# Reshaping a nanobody against coatomer subunit zeta

A tyrosine on a helix of coatomer subunit zeta from Albugo offers a binder both a ring to lean on and a hydroxyl to hydrogen-bond with. Together with nearby leucines, a strand and a loop, it makes up the site for this nanobody. The structures are computed, and every statement about binding is a prediction drawn from a modeled interface rather than a measurement.

The target sequence, which may be just one domain of the protein: MLQCVFVHSERYGALLTRYFDISIPLHARKQLEAVVERWWKRKRQEIDGSDKVMMCNQSYVLIRFLGELRVTLVGTGEYDEFVLHDVMGVLSAFLTTQLKKLTESAFLENYAAVVISLDEIIQCSHWESTELVPSSTRT

The starting nanobody: QVQLQESGGGLVQAGGSLRLSCAASGNISVLDLMGWYRQAPGKEREFVAAIFANGGTEYADSVKGRFTISRDNAKNTVYLQMNSLKPEDTAVYYCASIALGYWGQGTQVTVSS

Computed backbone of the complex, before any changes:
Amino acid sequence: MLQCVFVHSERYGALLTRYFDISIPLHARKQLEAVVERWWKRKRQEIDGSDKVMMCNQSYVLIRFLGELRVTLVGTGEYDEFVLHDVMGVLSAFLTTQLKKLTESAFLENYAAVVISLDEIIQCSHWESTELVPSSTRT
Amino acid sequence: QVQLQESGGGLVQAGGSLRLSCAASGNISVLDLMGWYRQAPGKEREFVAAIFANGGTEYADSVKGRFTISRDNAKNTVYLQMNSLKPEDTAVYYCASIALGYWGQGTQVTVSS
């Protein structure tokens, strides 16, 4: 299951922490967020543009930097590092299209469109290895 | 289930002031990234102000110096102080938990000339 998506910026910290597994209690969500942030602080010295992968309590965590935005995917079970990489590919293409510039201000200005389309991408992420196509017909 | 409730809207003359409130409930914390958006008739919803987890703030250029976002953790409430109001500020104002991706129901602000 894809558990959550985080969007952070270096300047402001957390911009979005969207949980799809609503069964996760608030305390566990905050613990996960803190663990991921602590791990990233240790790893950001290795800035080479590559995806960063870790394991946290049987969850796979994938981090990719997209312009000013740091995007984190967390998945369990079938959502291993390879599936998360495919989801990240779809998500990064979507964000590039919707925001036009991968900046903090573009994220804030386009927030409504981002949230709506993110839910659609994730709802379709139960696909059988087919690429997600965001619905552009929703207004 | 409503998790964000705006209040404090109304009719005000140009140059006047209003204070909007947004009470959060459930699993929403106002210490996370919160914001205000607005939608005028026939227009898209636009960014107004945000307050970040670190206490930093951002404002749309059209409201800088006139509007102030703040929060009260004890009341789990976000505020938008709107001063020097203009007719162009007339809109429905929405509170948002930007961090969690939720909207409030909105509150009408009408500024008469």
């Amino acid at each position: 299951m894809l558990q959550c998506v985080f969007v952070h910026s270096e300047r402001y910290g957390a911009l979005l922490t969207r949980y799809f597994d609503i069964s996760i209690p608030l305390h566990a969500r905050k613990q996960l967020e803190a663990v991921v942030e602590r791990w990233w602080k240790r790893k950001r010295q290795e800035i080479d543009g590559s995806d960063k992968v870790m394991m946290c309590n049987q969850s796979y965590v994938l981090i990719r930097f997209l312009g000013e935005l740091r995007v984190t995917l967390v998945g369990t079970g079938e959502y291993d590092e390879f599936v998360l990489h495919d989801v990240m590919g779809v998500l990064s293409a979507f964000l590039t299209t919707q925001l036009k510039k991968l900046t903090e201000s573009a994220f804030l200005e386009n927030y409504a469109a981002v949230v709506i389309s993110l839910d659609e991408i994730i709802q379709c992420s139960h696909w059988e290895s087919t690429e997600l196509v965001p619905s552009s017909t929703r207004t | 289930q409503v998790q964000l409730q705006e209040s404090g809207g109304g009719l005000v003359q140009a140059g006047g002031s209003l204070r909007l409130s947004c009470a959060a409930s459930g699993n929403i914390s106002v210490l996370d990234l919160m914001g205000w958006y607005r939608q005028a008739p026939g227009k898209e919803r636009e960014f107004v102000a945000a307050i970040f987890a670190n206490g930093g703030t951002e404002y749309a250029d059209s409201v800088k110096g006139r509007f102030t976002i703040s929060r009260d953790n004890a009341k789990n409430t976000v505020y938008l102080q709107m001063n020097s109001l203009k007719p162009e500020d007339t809109a429905v104002y929405y509170c948002a938990s930007i961090a969690l991706g939720y909207w409030g129901q909105g509150t009408q602000v009408t500024v008469s000339s």

Residues are numbered sequentially along each chain, not by an antibody scheme. At the outset, the nanobody's framework and CDR3 meet the target's helical Leu108 and Tyr111, CDR3 also hydrogen-bonds to the strand at Thr17, and CDR1 and CDR2 lie against Leu15. Every swap is made in the nanobody, and each mutant is compared with the parent, the best design so far.

1. What does Phe52Leu do in CDR2? The phenylalanine rests against the target's Tyr12, Leu15 and Leu108. The swap is predicted to be neutral, so the parent stays. Leucine keeps only the Tyr12 contact, which suggests that a smaller hydrophobic group can give up the others at little cost.

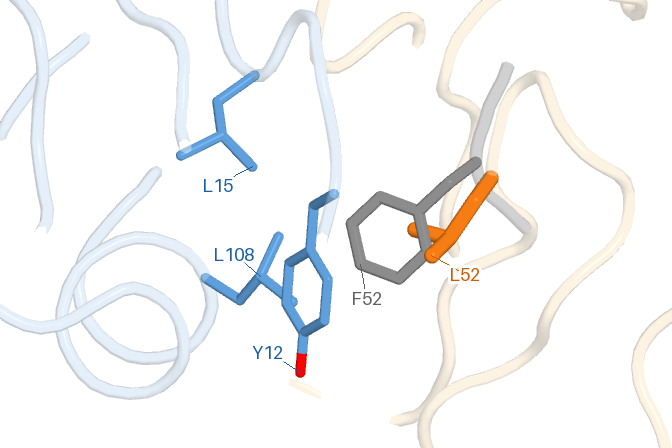
Phe52Leu, with the old side chain in gray, the new one in orange, and the target's Tyr12, Leu15 and Leu108 in blue. Throughout, dashed lines are the polar contacts of just the one model drawn; the description keeps to bonds found in a majority of the models.

2. How does Leu33Phe fare in CDR1? The leucine packs against the target's Leu15. This mutant is predicted to bind more weakly and is dropped. The ring reaches Ala14 and Leu108 as well as Leu15, but the nanobody's Ile98 loses touch with Leu108, so the added bulk may crowd a neighbor.

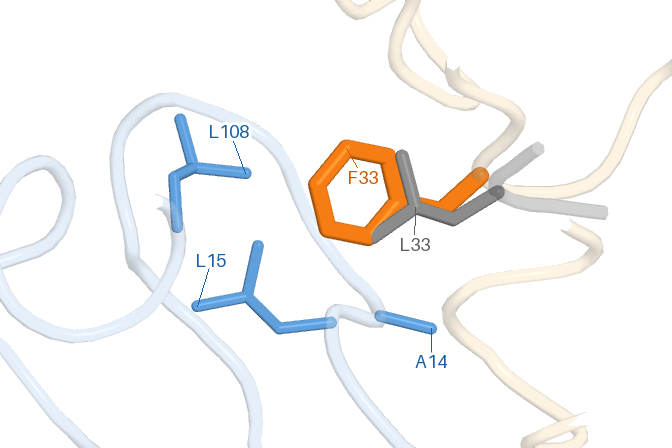
Leu33Phe beside the target's Ala14, Leu15 and Leu108.

3. Can Phe52Arg put a charge where the ring meets the target's Tyr12, Leu15 and Leu108? The swap is computed to be unfavorable and is not kept. Arginine touches only Tyr12. Leucine did the same without penalty, so the likelier problem is a charged group beside a hydrophobic patch.

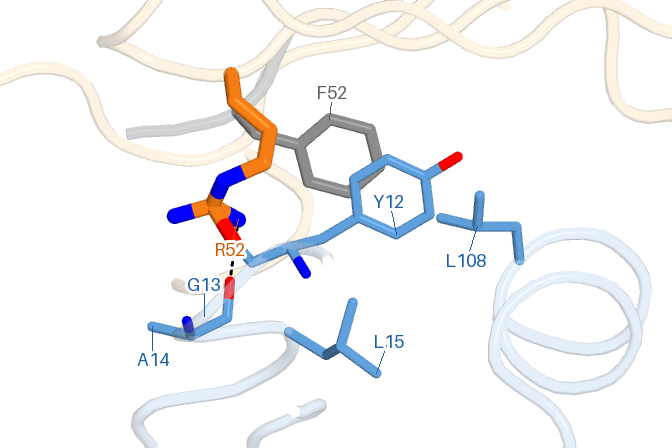
Phe52Arg with the target's Tyr12, Gly13, Ala14, Leu15 and Leu108.

4. Does removing a charge with Asp32Asn matter? This CDR1 aspartate only grazes the target's Lys30. Predicted binding hardly moves, and the parent stands. Asparagine finds no lasting partner, as fits a position on the fringe of the interface.

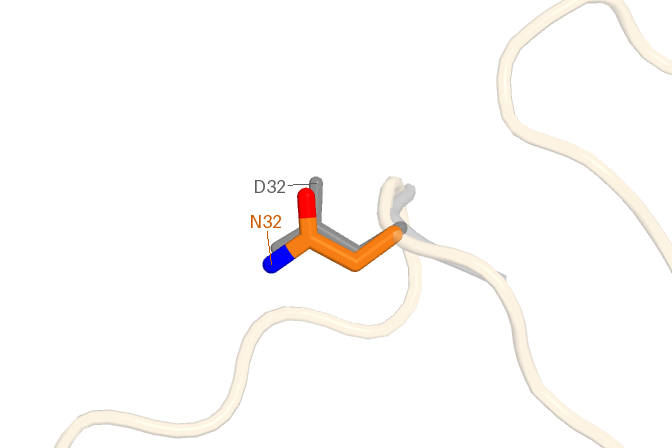
Asp32Asn, with the old binder overlaid on the new pose and no target residue near enough to draw.

5. What comes of adding a hydroxyl with Phe52Tyr? The parent's ring still lies on the target's Tyr12, Leu15 and Leu108. The mutant is predicted to bind much more tightly and becomes the parent. Tyrosine preserves that packing, while the nanobody's Glu58 gains a hydrogen bond to the target's Ser105. The hydroxyl shows no bond of its own to the target, so it may act indirectly, by settling CDR2 against the helix.

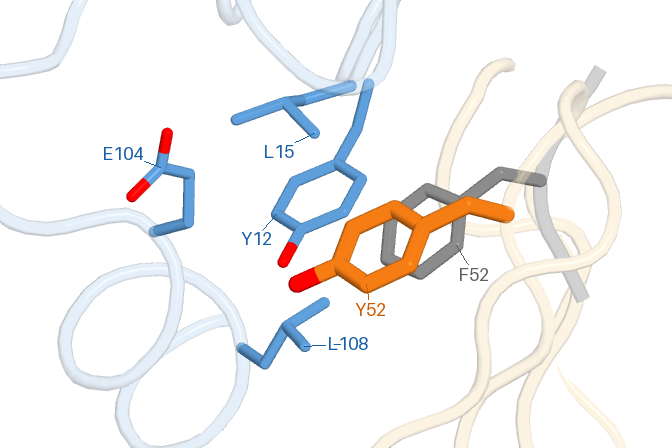
Phe52Tyr among the target's Tyr12, Leu15, Glu104 and Leu108.

6. Does CDR3 notice Tyr102His? The nanobody's Tyr102 hydrogen-bonds through its backbone to the target's Tyr111. The change is predicted to be neutral and is left behind. Histidine makes the same bond, which needs no particular side chain.

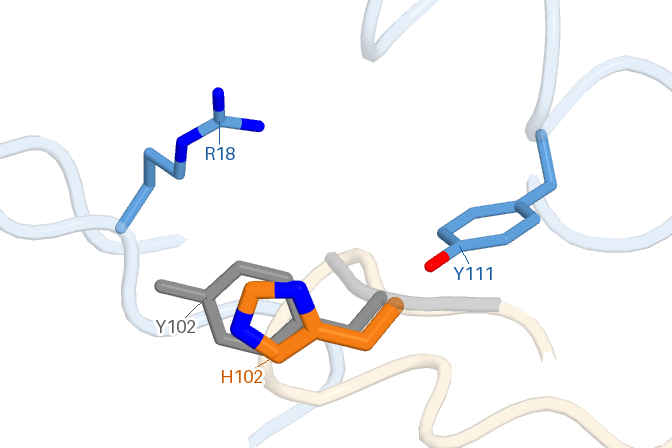
Tyr102His near the target's Arg18 and Tyr111.

7. What happens when Glu58Leu replaces an acid with a hydrophobic group? This CDR2 glutamate hydrogen-bonds to the target's Ser105 and packs against both Ser105 and Leu108. The result is a far poorer predicted binder, and Glu58 stays. Leucine retains the packing but cannot make the bond. The nanobody's Ala50 also leaves Leu108, and its Asn54 loses a hydrogen bond to the backbone of the target's Arg11, suggesting that the glutamate helps position the whole loop.

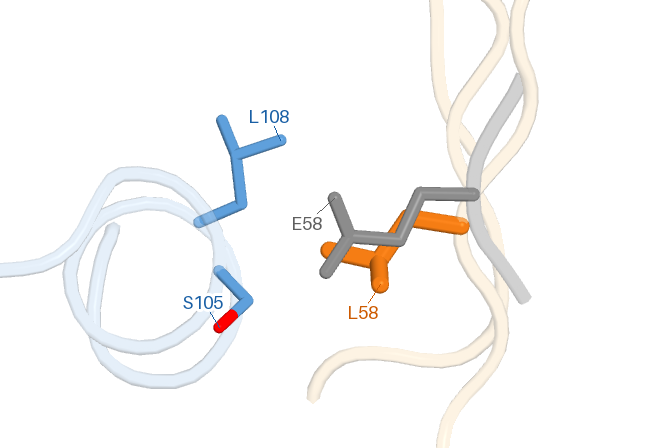
Glu58Leu facing the target's Ser105 and Leu108.

8. How about Tyr102Gln, which removes the ring altogether? The parent's residue reaches the target's Tyr111 through a backbone hydrogen bond. Predicted binding is about the same, so Tyr102 remains. Glutamine merely brushes Tyr111, implying that even this bond contributes little.

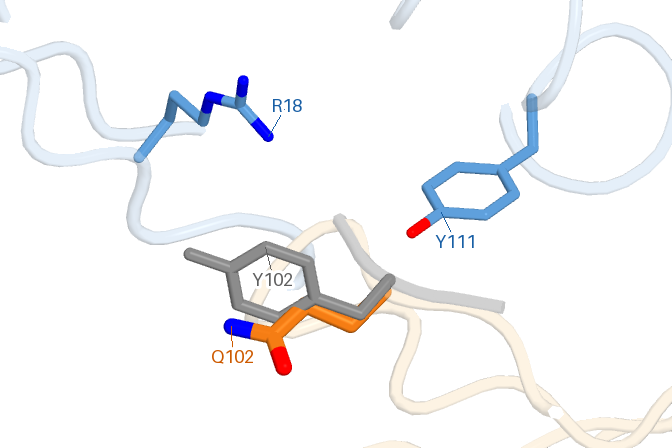
Tyr102Gln near the target's Arg18 and Tyr111.

9. What does a flexible chain do in Ile98Met? This CDR3 isoleucine lies against the target's Leu108 and Tyr111. The swap is computed to make little difference and is not carried forward. Methionine keeps that packing and bonds to Tyr111 through its backbone, while the nanobody's Ser97 loses its own backbone bond there. The exchange seems roughly even.

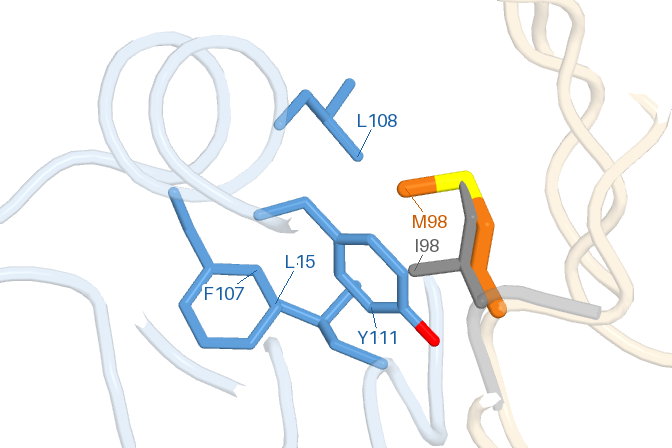
Ile98Met with the target's Leu15, Phe107, Leu108 and Tyr111.

10. Can Tyr52Ala get by with a methyl group? The tyrosine spans the target's Tyr12, Leu15 and Leu108. Trimming it is predicted to be deleterious, and the parent holds. Alanine touches only Tyr12. The nanobody's Glu58 picks up a hydrogen bond to that residue, but its Ala99 loses one to the target's Thr17. The tyrosine's combination of ring and hydroxyl is probably what is missed.

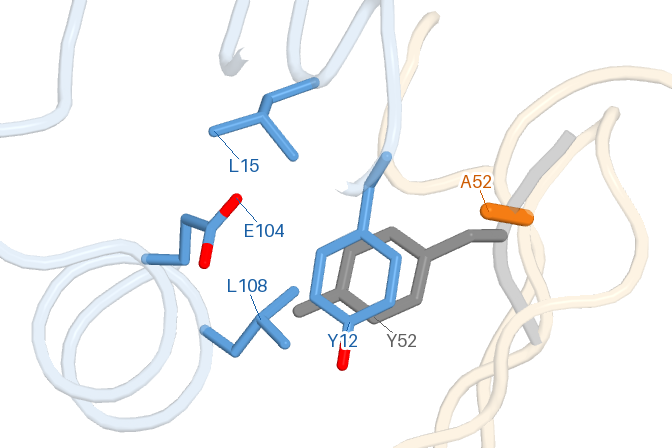
Tyr52Ala with the target's Tyr12, Leu15, Glu104 and Leu108.

11. What does a large ring bring in Glu58Trp? The glutamate bonds to the target's Ser105 and rests on Ser105 and Leu108. This mutant is predicted to bind much more weakly and is discarded. Tryptophan packs on the same residues, but the Ser105 bond disappears, as does the link from the nanobody's Asn54 to Arg11. As with leucine, hydrophobic contact appears to be no substitute for the polar one.

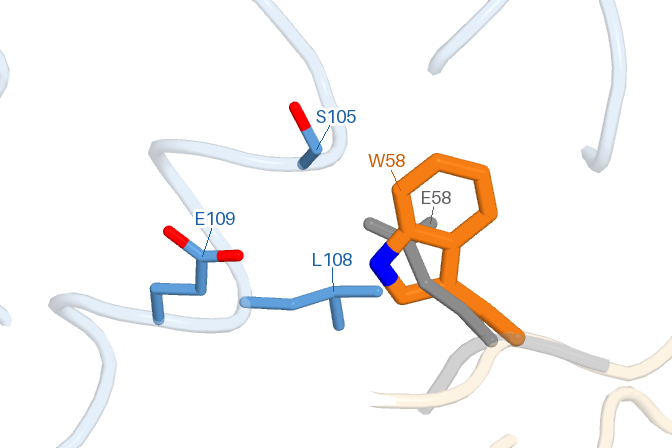
Glu58Trp facing the target's Ser105, Leu108 and Glu109.

12. How does Ala99Thr sit on the target's strand? This CDR3 alanine uses its backbone to hydrogen-bond with both the backbone and the side chain of Thr17. The swap is computed to be favorable, giving a new parent. Threonine pairs backbone to backbone with Leu15 as well as Thr17, and packs against Thr17. Beta-branched residues suit extended conformations, which may help this pairing.

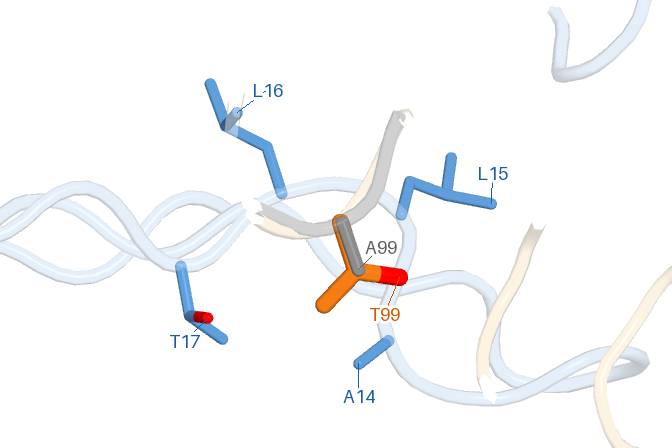
Ala99Thr along the target's Ala14, Leu15, Leu16 and Thr17.

13. What about a smaller, polar residue with Leu33Thr? In this parent the leucine contacts the target's Leu15 and Leu108. The prediction is neutral, and Leu33 is retained. Threonine trades that packing for a hydrogen bond to the backbone of the target's Ala14. The nanobody's Thr99 bonds there too, and its Asn54 meets Tyr12, so the gains plausibly offset the loss.

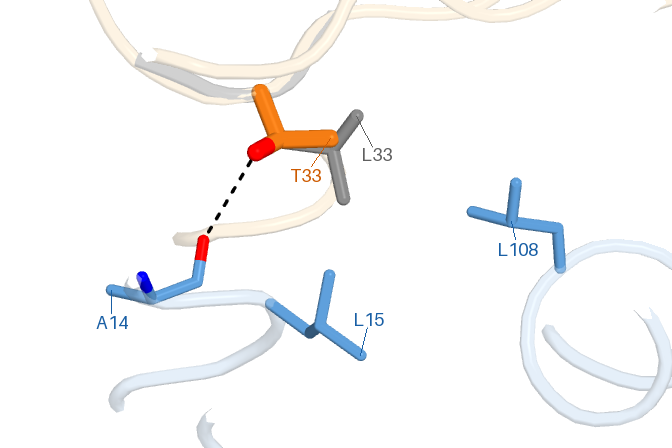
Leu33Thr beside the target's Ala14, Leu15 and Leu108.

14. How does the strand respond to Thr99Pro? The threonine pairs with the backbone of the target's Leu15 and Thr17 and leans on Thr17. Predicted binding is essentially level, so the parent is unchanged. Proline, lacking an amide hydrogen, gives up the Leu15 bond, but it still bonds to Thr17 and packs on Ala14, Leu15 and Leu16. That may compensate for losses elsewhere: the nanobody's Leu33 and Ala50 leave Leu108, and its Tyr52 leaves Leu15.

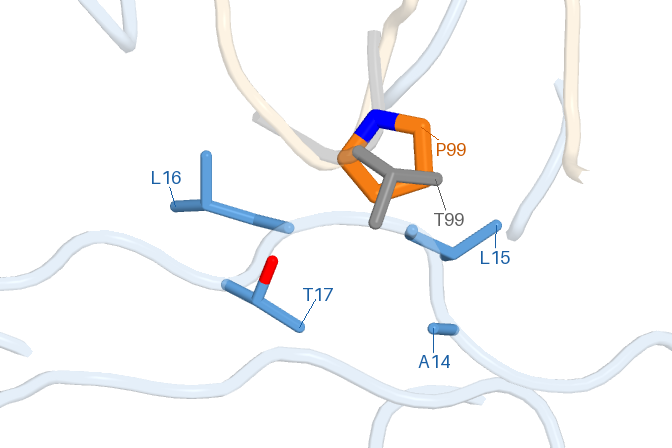
Thr99Pro along the target's Ala14, Leu15, Leu16 and Thr17.

15. Does moving a branch with Ile98Leu change anything? The isoleucine packs on the target's Leu108 and Tyr111, with a backbone hydrogen bond to the latter. The swap is predicted to be beneficial and joins the parent. Leucine keeps its Tyr111 contacts but lets go of Leu108. The nanobody's Thr99 now reaches Leu16 and its Asn54 reaches Tyr12, while Gly101 loses a bond to Tyr111 and Trp103 parts from Ala112. CDR3 may sit better on the strand, though these mixed changes do not clearly explain the gain.

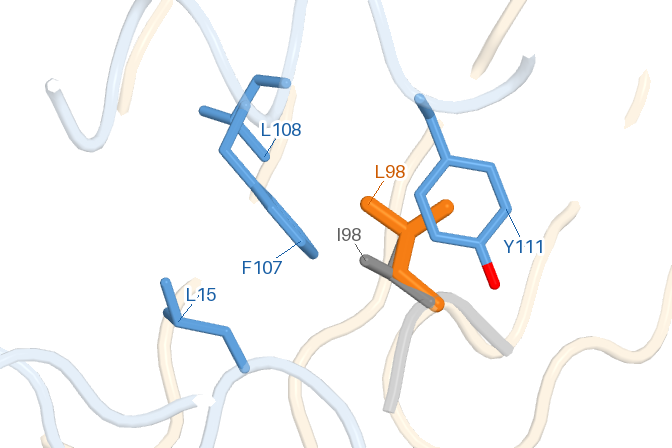
Ile98Leu with the target's Leu15, Phe107, Leu108 and Tyr111.

16. What does Tyr52Phe do in this background? The tyrosine covers the target's Tyr12, Leu15 and Leu108. The reversion is a poorer predicted binder and is rejected. Phenylalanine touches the same residues, yet the nanobody's Glu58 loses both its hydrogen bond and its packing with Ser105. This mirrors mutant 5 and supports the idea that the hydroxyl works through Glu58.

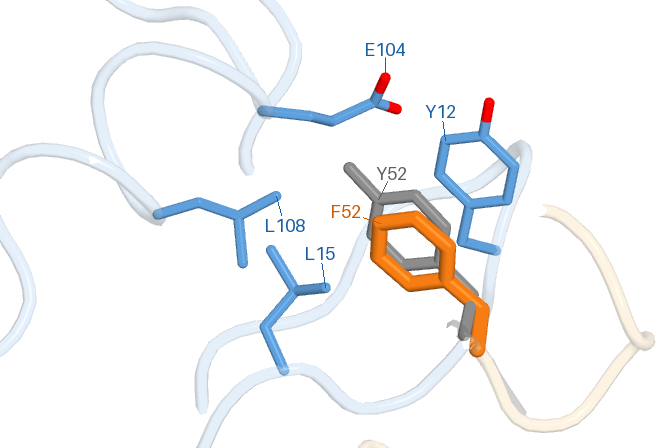
Tyr52Phe among the target's Tyr12, Leu15, Glu104 and Leu108.

The best design overall is mutant 15, carrying Phe52Tyr + Ile98Leu + Ala99Thr. It is predicted to bind far more tightly than the starting nanobody, and its interface is modeled with confidence.

Its sequence: QVQLQESGGGLVQAGGSLRLSCAASGNISVLDLMGWYRQAPGKEREFVAAIYANGGTEYADSVKGRFTISRDNAKNTVYLQMNSLKPEDTAVYYCASLTLGYWGQGTQVTVSS

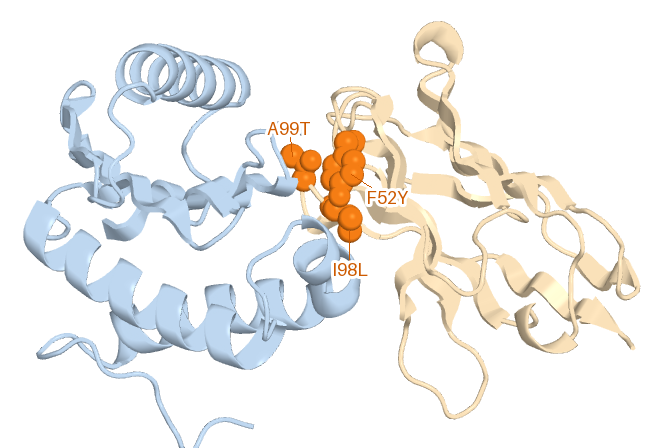
The final complex, with the target in pale blue, the nanobody in pale orange, and the side chains that differ from the start as orange spheres.

What does this target want? The predictions favor hydrophobic cover for its Leu108, supplied by the nanobody's Leu33, Phe47, Ala50 and Tyr52, while framework Tyr37 bonds to that leucine's backbone and Trp103 rests on the target's Tyr111. In CDR2 they favor tyrosine at 52 together with glutamate at 58, which hydrogen-bonds to the target's Ser105. In CDR3 they favor leucine at 98 against Tyr111, and threonine or proline at 99 against the strand from Leu15 to Thr17. Nanobody positions 32 and 102 tolerate the swaps tried, and 33 accepts threonine. The predictions argue against phenylalanine at 33, against arginine, alanine or loss of the hydroxyl at 52, and most strongly against a hydrophobic replacement for Glu58.